# Editing a nanobody against a Bacillales SmpA/OmlA domain protein

The target was a lipoprotein SmpA/OmlA domain-containing protein from Bacillales.

Target sequence: MKAWVKLLFTLVLVFSLTACDKAFDGEKWSENPEERGSMMGSLQKKHELKGMTEDEIVELLGEPSSKQEEEEERQFVYYLGRASLGVDDSLLRLYFSEDGIVESYRITND

Starting nanobody, numbered sequentially like the target: DVQLQESGGGLVQAGGSLRLSCAASGSISSLNAMGWWRQAPGKEREFVARIDKSGKTILADSVKGRFTISIDSAENTLALQMNRLKPEDTAVYYCFAIGSDSYWGQGTQVTVSS

The two are predicted to dock like this:
Amino acid sequence: MKAWVKLLFTLVLVFSLTACDKAFDGEKWSENPEERGSMMGSLQKKHELKGMTEDEIVELLGEPSSKQEEEEERQFVYYLGRASLGVDDSLLRLYFSEDGIVESYRITND
Amino acid sequence: DVQLQESGGGLVQAGGSLRLSCAASGSISSLNAMGWWRQAPGKEREFVARIDKSGKTILADSVKGRFTISIDSAENTLALQMNRLKPEDTAVYYCFAIGSDSYWGQGTQVTVSS
Repeated sequence: MKAWVKLLFTLVLVFSLTACDKAFDGEKWSENPEERGSMMGSLQKKHELKGMTEDEIVELLGEPSSKQEEEEERQFVYYLGRASLGVDDSLLRLYFSEDGIVESYRITND
Repeated sequence: DVQLQESGGGLVQAGGSLRLSCAASGSISSLNAMGWWRQAPGKEREFVARIDKSGKTILADSVKGRFTISIDSAENTLALQMNRLKPEDTAVYYCFAIGSDSYWGQGTQVTVSS
């Protein structure tokens, strides 16, 4: 094997690892909660979550892991899997307006 | 695959009116809702209005009573009637559509002069 062929193989392998985001699939999202974090890139590319209703979010992502209702912060929380080091959970938080529309969302580690 | 094309933007004096249109083409039978977002310079995009297949509408609080959203079913065209415009309504207005995927138009500029 020539050295430049090994270098090309190594570069392809590293490039493949950096492109490991999984395609979003509602069935896999539902069945494999631990893999949800890997689908977030694809999910955000395909869907603008801002502007969706609560019912549309449930149709897309299923029932949330928990719901929080504070006076002015209504939110759905989705478990995305363990954060790096495996100590904290990675969570998707969707914040709803009083009209029931996703106004913002963020990924947090708790 | 869905394509969205906005039109009807422009310059208008405060208190005036504009009507935006969004023509939808492609696989439009699979859409569940259409609507409008807007983005002012230096700000995040904000929700304006949406309408679903059943004709049910949701409008942002900042535009309720001033804006009306509708669909022209004959032309597959979404409309936003904007009345009593304020300088704060100045933004690029984006058509969006929700179905199996989400789709965005290119945007149309609305400028409200004081």

All structures and outcomes here were computed rather than measured, with each effect judged by comparing predicted interfaces.

## 1. I98R and S102W

This pair of CDR3 edits was predicted to be damaging relative to the starting design. Binder Ile98 had only grazed target Gly51, Met52 and Glu56. Binder Ser102 had rested against target His47 and made two hydrogen bonds, one backbone to backbone with Lys46 and one to the backbone of Glu48. With both replaced, the nanobody could not be placed reliably, and neither edit could be blamed individually.

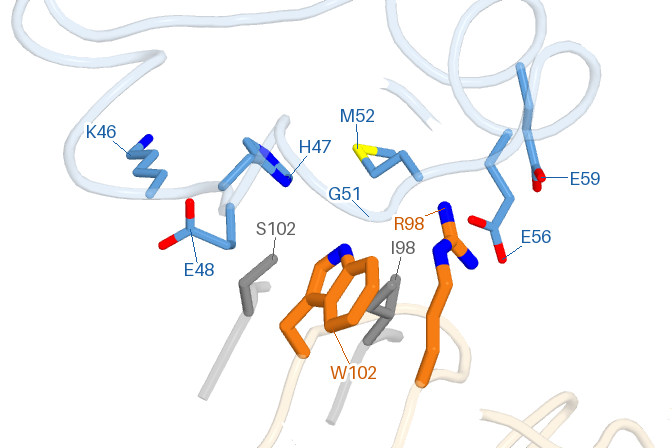
I98R and S102W near target Lys46 to Glu48, Gly51, Met52 and Glu56, with old side chains gray, new ones orange and target residues blue. These views use one predicted model apiece and draw its polar contacts as dashes; the text follows the consensus of the predictions, so the two can differ.

## 2. S102D

On its own, S102D underperformed the starting design in silico. Again there was no dependable model of the complex. Aspartate is larger than serine and negatively charged, so it may have been an awkward neighbor for target Glu48 and its backbone.

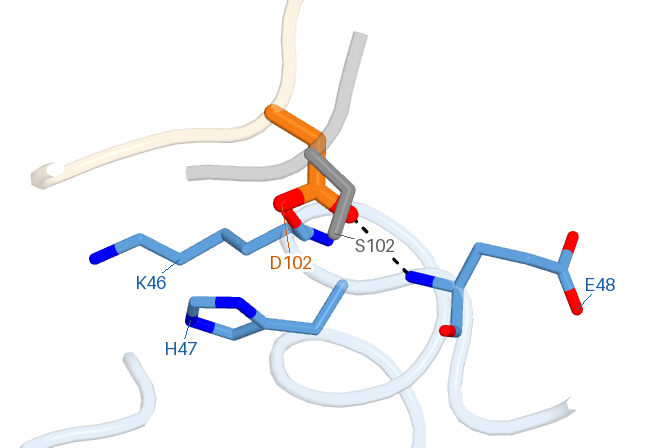
S102D beside target Lys46, His47 and Glu48.

## 3. I98W

I98W was expected to enhance affinity greatly, and it became the best design so far. Where isoleucine had hardly reached the target, tryptophan lay against Gly51 and Met52. Glycine has no side chain and leaves its backbone exposed, which probably suited a broad, flat ring. Binder Phe96 also gained contact with target Glu48, and binder Asp61 was no longer close to the like charge of target Glu98.

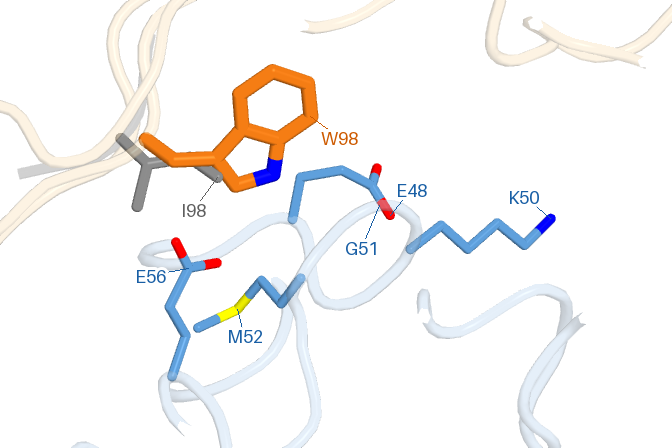
I98W with target Glu48, Lys50, Gly51, Met52 and Glu56.

## 4. S102T

The conservative edit S102T was predicted to be damaging and was dropped. Threonine still touched target His47 and made a hydrogen bond to the backbone of Lys46, but serine's bond to the backbone of Glu48 was gone. The extra methyl group may have shifted the residue enough to lose it.

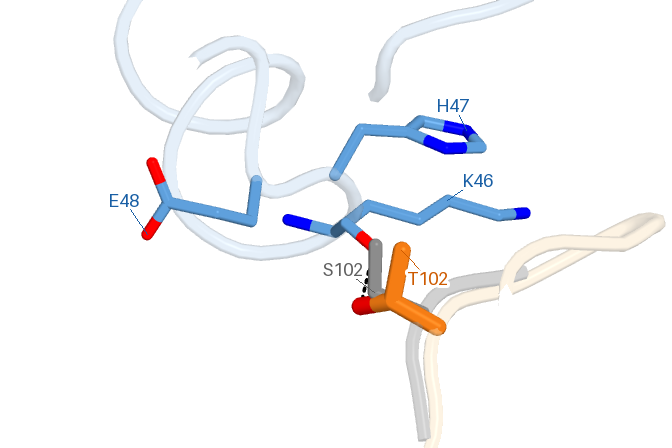
S102T next to target Lys46, His47 and Glu48.

## 5. W98F

W98F fell far short of the best design so far in silico. Phenylalanine lay against target Gly51 and Met52 just as tryptophan had, so the contacts did not explain the loss. Its smaller ring may simply have covered less surface.

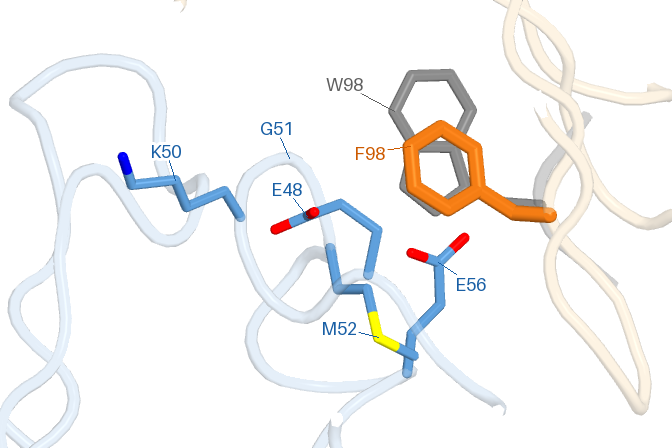
W98F among target Glu48, Lys50, Gly51, Met52 and Glu56.

## 6. W98Y

A reduction in affinity was also expected for W98Y. Tyrosine kept the contact with target Met52 but not with Gly51. Elsewhere, binder Ile58 lost touch with target Asp99, binder Phe96 with target Glu48, and binder Asp101 gave up its salt bridge to target Lys46. These scattered losses suggested that the ring at position 98 influenced how the whole nanobody sat. Trp98 stayed.

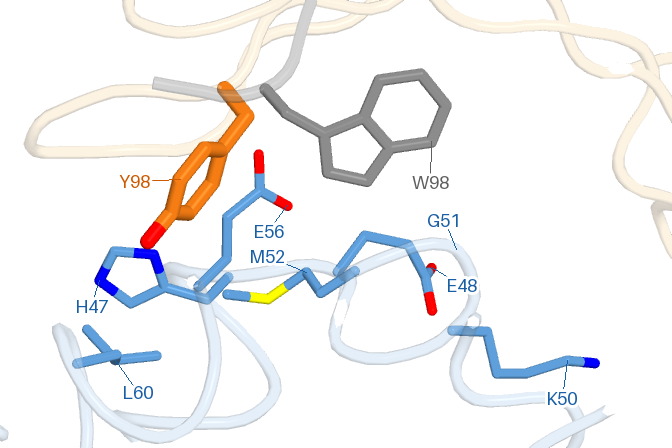
W98Y with nearby target residues, including Glu48, Gly51 and Met52.

## 7. S100D and D101A

Together, these CDR3 edits were predicted to be advantageous, and both joined Trp98 in the best design so far. Binder position 100 only brushed target Lys46 and His47, whether as serine or aspartate. Binder Ala101 still leaned on Lys46 but could not form the salt bridge that Asp101 had made.

The contacts offered no clear reason for the gain, and neither edit was tested alone. That salt bridge did appear dispensable, at least when the negative charge moved one residue along.

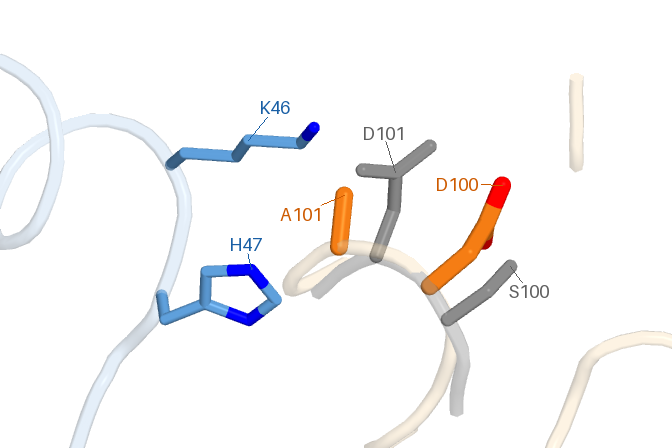
S100D and D101A beside target Lys46 and His47.

## 8. R50F

R50F, in CDR2, was predicted to be severely damaging. Binder Arg50 had formed a salt bridge with target Glu56 and a hydrogen bond to the backbone of Gly51. A phenylalanine side chain can do neither, which probably explained why no convincing complex emerged.

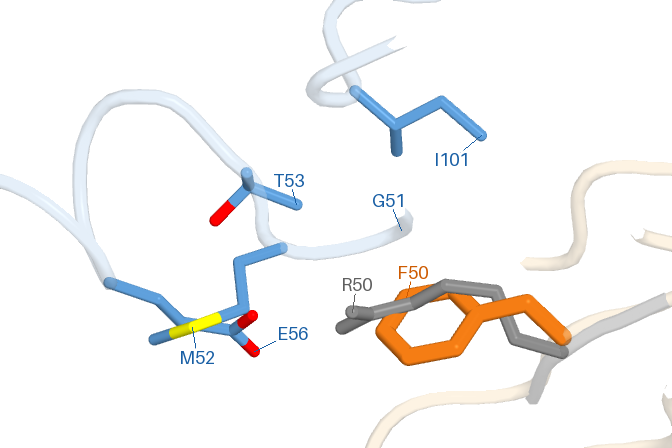
R50F laid onto the earlier design's pose, near target Gly51, Met52, Thr53, Glu56 and Ile101.

## 9. S102H

The S102H variant underperformed by a wide margin in silico. Histidine touched target His47 and Glu48 but made neither of serine's hydrogen bonds. Binder Trp98 also lost its contact with target Met52 and a hydrogen bond to the backbone of target Lys50, while binder Ala101 came away from Lys46. The larger side chain seemed to have pushed CDR3 out of position.

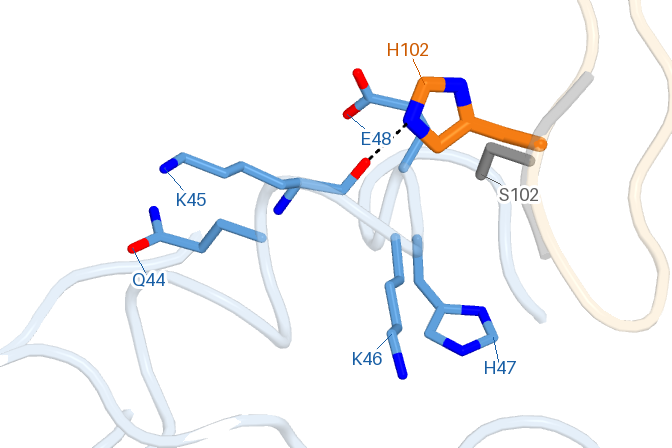
S102H alongside target residues Gln44 to Glu48.

## 10. F96M

F96M outperformed the best design so far in silico and was carried forward. Both the old and new side chains at this CDR3 position rested against target Glu48, so the contacts alone did not account for the improvement. Flexible methionine may have fitted the hydrocarbon part of the glutamate more comfortably than a rigid ring.

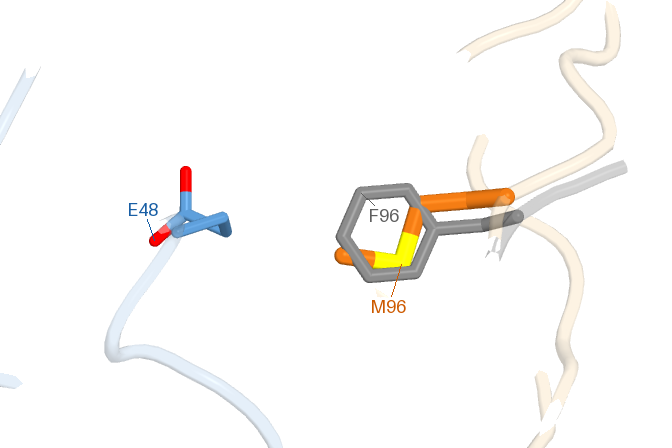
F96M against target Glu48.

## 11. N32T and S102L

This combination was expected to reduce affinity sharply. Binder Asn32, in CDR1, had made only glancing contact with target Glu56, whereas Ser102 had been hydrogen bonded to the target backbone. The variant had no reliable placement on the target. Earlier results made Leu102 the likelier cause, although the two edits were not separated.

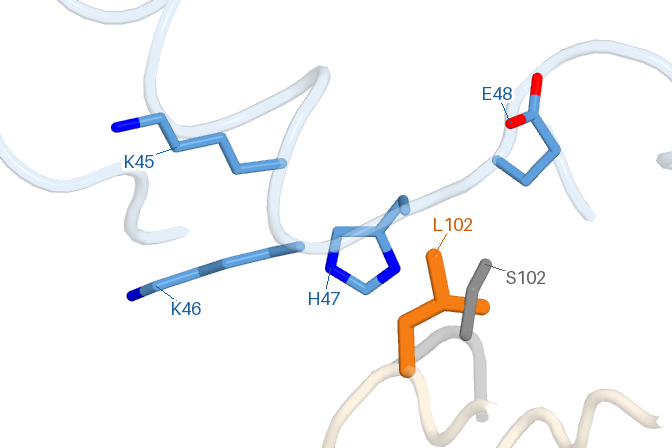
S102L, one of the two edits, near target Lys45 to Glu48.

## 12. R50V

Heavy damage was predicted for R50V. Short, nonpolar valine could not supply arginine's salt bridge to target Glu56 or its hydrogen bond to Gly51, and the modelled binding position became uncertain. Since a large and a small hydrophobic residue had fared alike, the missing charge and hydrogen bond donors seemed to matter more than bulk.

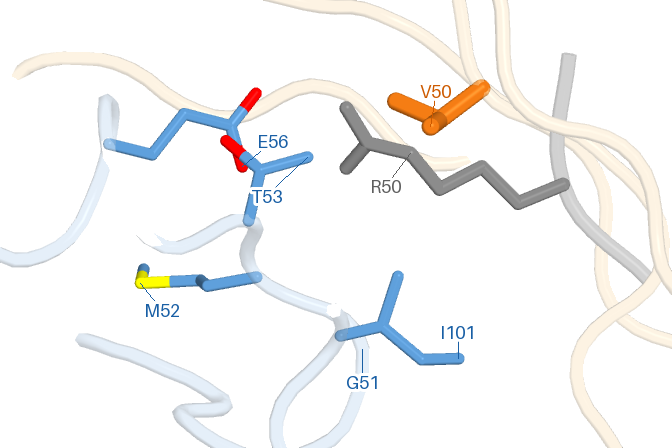
R50V near target Gly51, Met52, Thr53, Glu56 and Ile101.

## 13. W98F

Retested in the design that now carried Met96, Asp100 and Ala101, W98F again underperformed in silico, though less severely. Phenylalanine preserved the packing on target Gly51 and Met52 but lacked the hydrogen bonds that Trp98 made here to the backbone of target Glu48 and Lys50. Tryptophan's ring NH, absent from phenylalanine, may have been part of its advantage. A salt bridge gained between binder Glu44 and target Lys50 did not make up the difference.

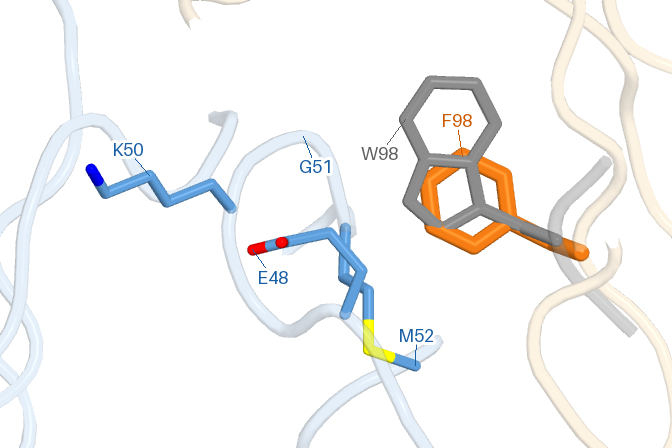
W98F with target Glu48, Lys50, Gly51 and Met52.

## 14. I58F

I58F, in CDR2, was predicted to be tolerated, with no clear gain, so Ile58 was kept. Both side chains sat against target Asp99 and Ile101, suggesting room for either hydrophobic shape. Binder Asp61 was no longer near the like charge of target Asp99, but this brought no evident benefit.

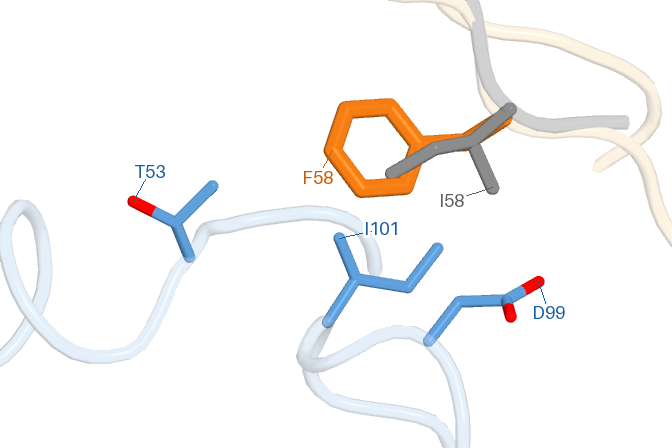
I58F near target Thr53, Asp99 and Ile101.

## 15. N32D

N32D left predicted affinity essentially unchanged and was not adopted. It replaced a marginal contact with target Glu56 by a negative charge close to that glutamate. Any repulsion was apparently small, perhaps because the position lay at the edge of the interface, where water screens charges.

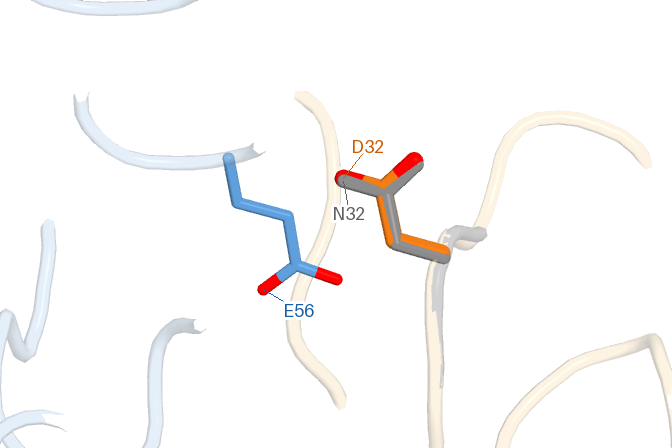
N32D near target Glu56.

## 16. G99A and S102D

These two CDR3 edits were predicted to be strongly damaging. Binder Gly99 had skimmed target His47, while alanine made no consistent contact. Asp102 retained both of serine's hydrogen bonds and the His47 contact, and it also packed against target Glu48.

The losses lay elsewhere. Binder Met96 left Glu48, and Trp98 lost both target Met52 and its bond to the Lys50 backbone. A new salt bridge from binder Arg45 to Glu48 did not compensate. Either edit could have distorted the loop, so preserving the bonds at position 102 was not enough.

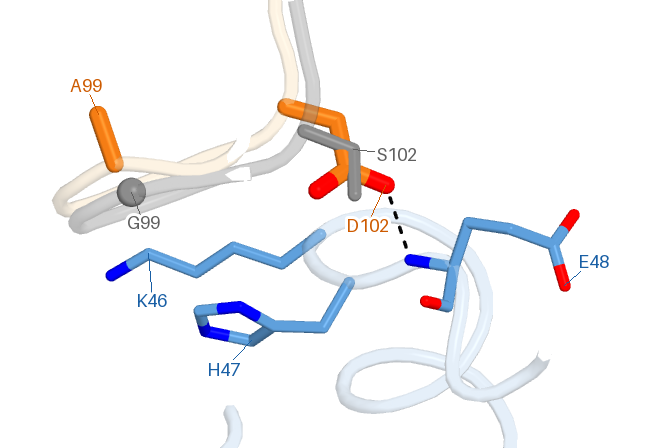
G99A and S102D beside target Lys46, His47 and Glu48.

## What this target wants from a binder

The best design overall was variant 10, carrying F96M, I98W, S100D and D101A. It far outperformed the starting nanobody in silico, and its interface was predicted with confidence.

Final sequence: DVQLQESGGGLVQAGGSLRLSCAASGSISSLNAMGWWRQAPGKEREFVARIDKSGKTILADSVKGRFTISIDSAENTLALQMNRLKPEDTAVYYCMAWGDASYWGQGTQVTVSS

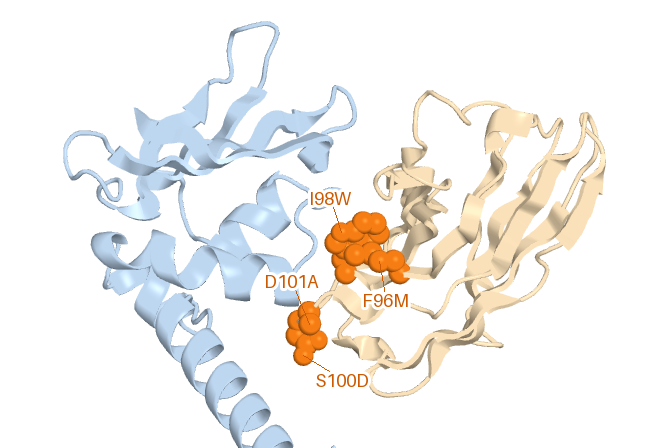
The final complex, with the target pale blue, the binder pale orange and the side chains that differ from the start as orange spheres.

The predictions favored a binder that engaged the target loop from Lys46 to Met52, largely through its backbone, together with Glu56 on the adjoining helix. Three binder positions stood out. Position 98 favored tryptophan, which covered Gly51 and Met52 and hydrogen bonded to the loop. Position 102 favored small, polar serine against Lys46 to Glu48. Position 50 favored long, positively charged arginine, reaching Glu56 and Gly51.

Around these, the predictions preferred methionine to phenylalanine at binder position 96, and favored Asp100 with Ala101 as a pair. Position 58 accepted isoleucine or phenylalanine against target Asp99 and Ile101, and position 32 tolerated aspartate. The framework also made contacts that were never tested by editing: binder Trp37 with target Glu48 and Lys50, Trp104 with target Glu48, Phe47 with target Ile101, and Lys64 in a salt bridge with target Asp99.

The predictions argued against smaller aromatic rings at binder position 98, hydrophobic replacements for Arg50, and enlarging Ser102, even by a single methyl group.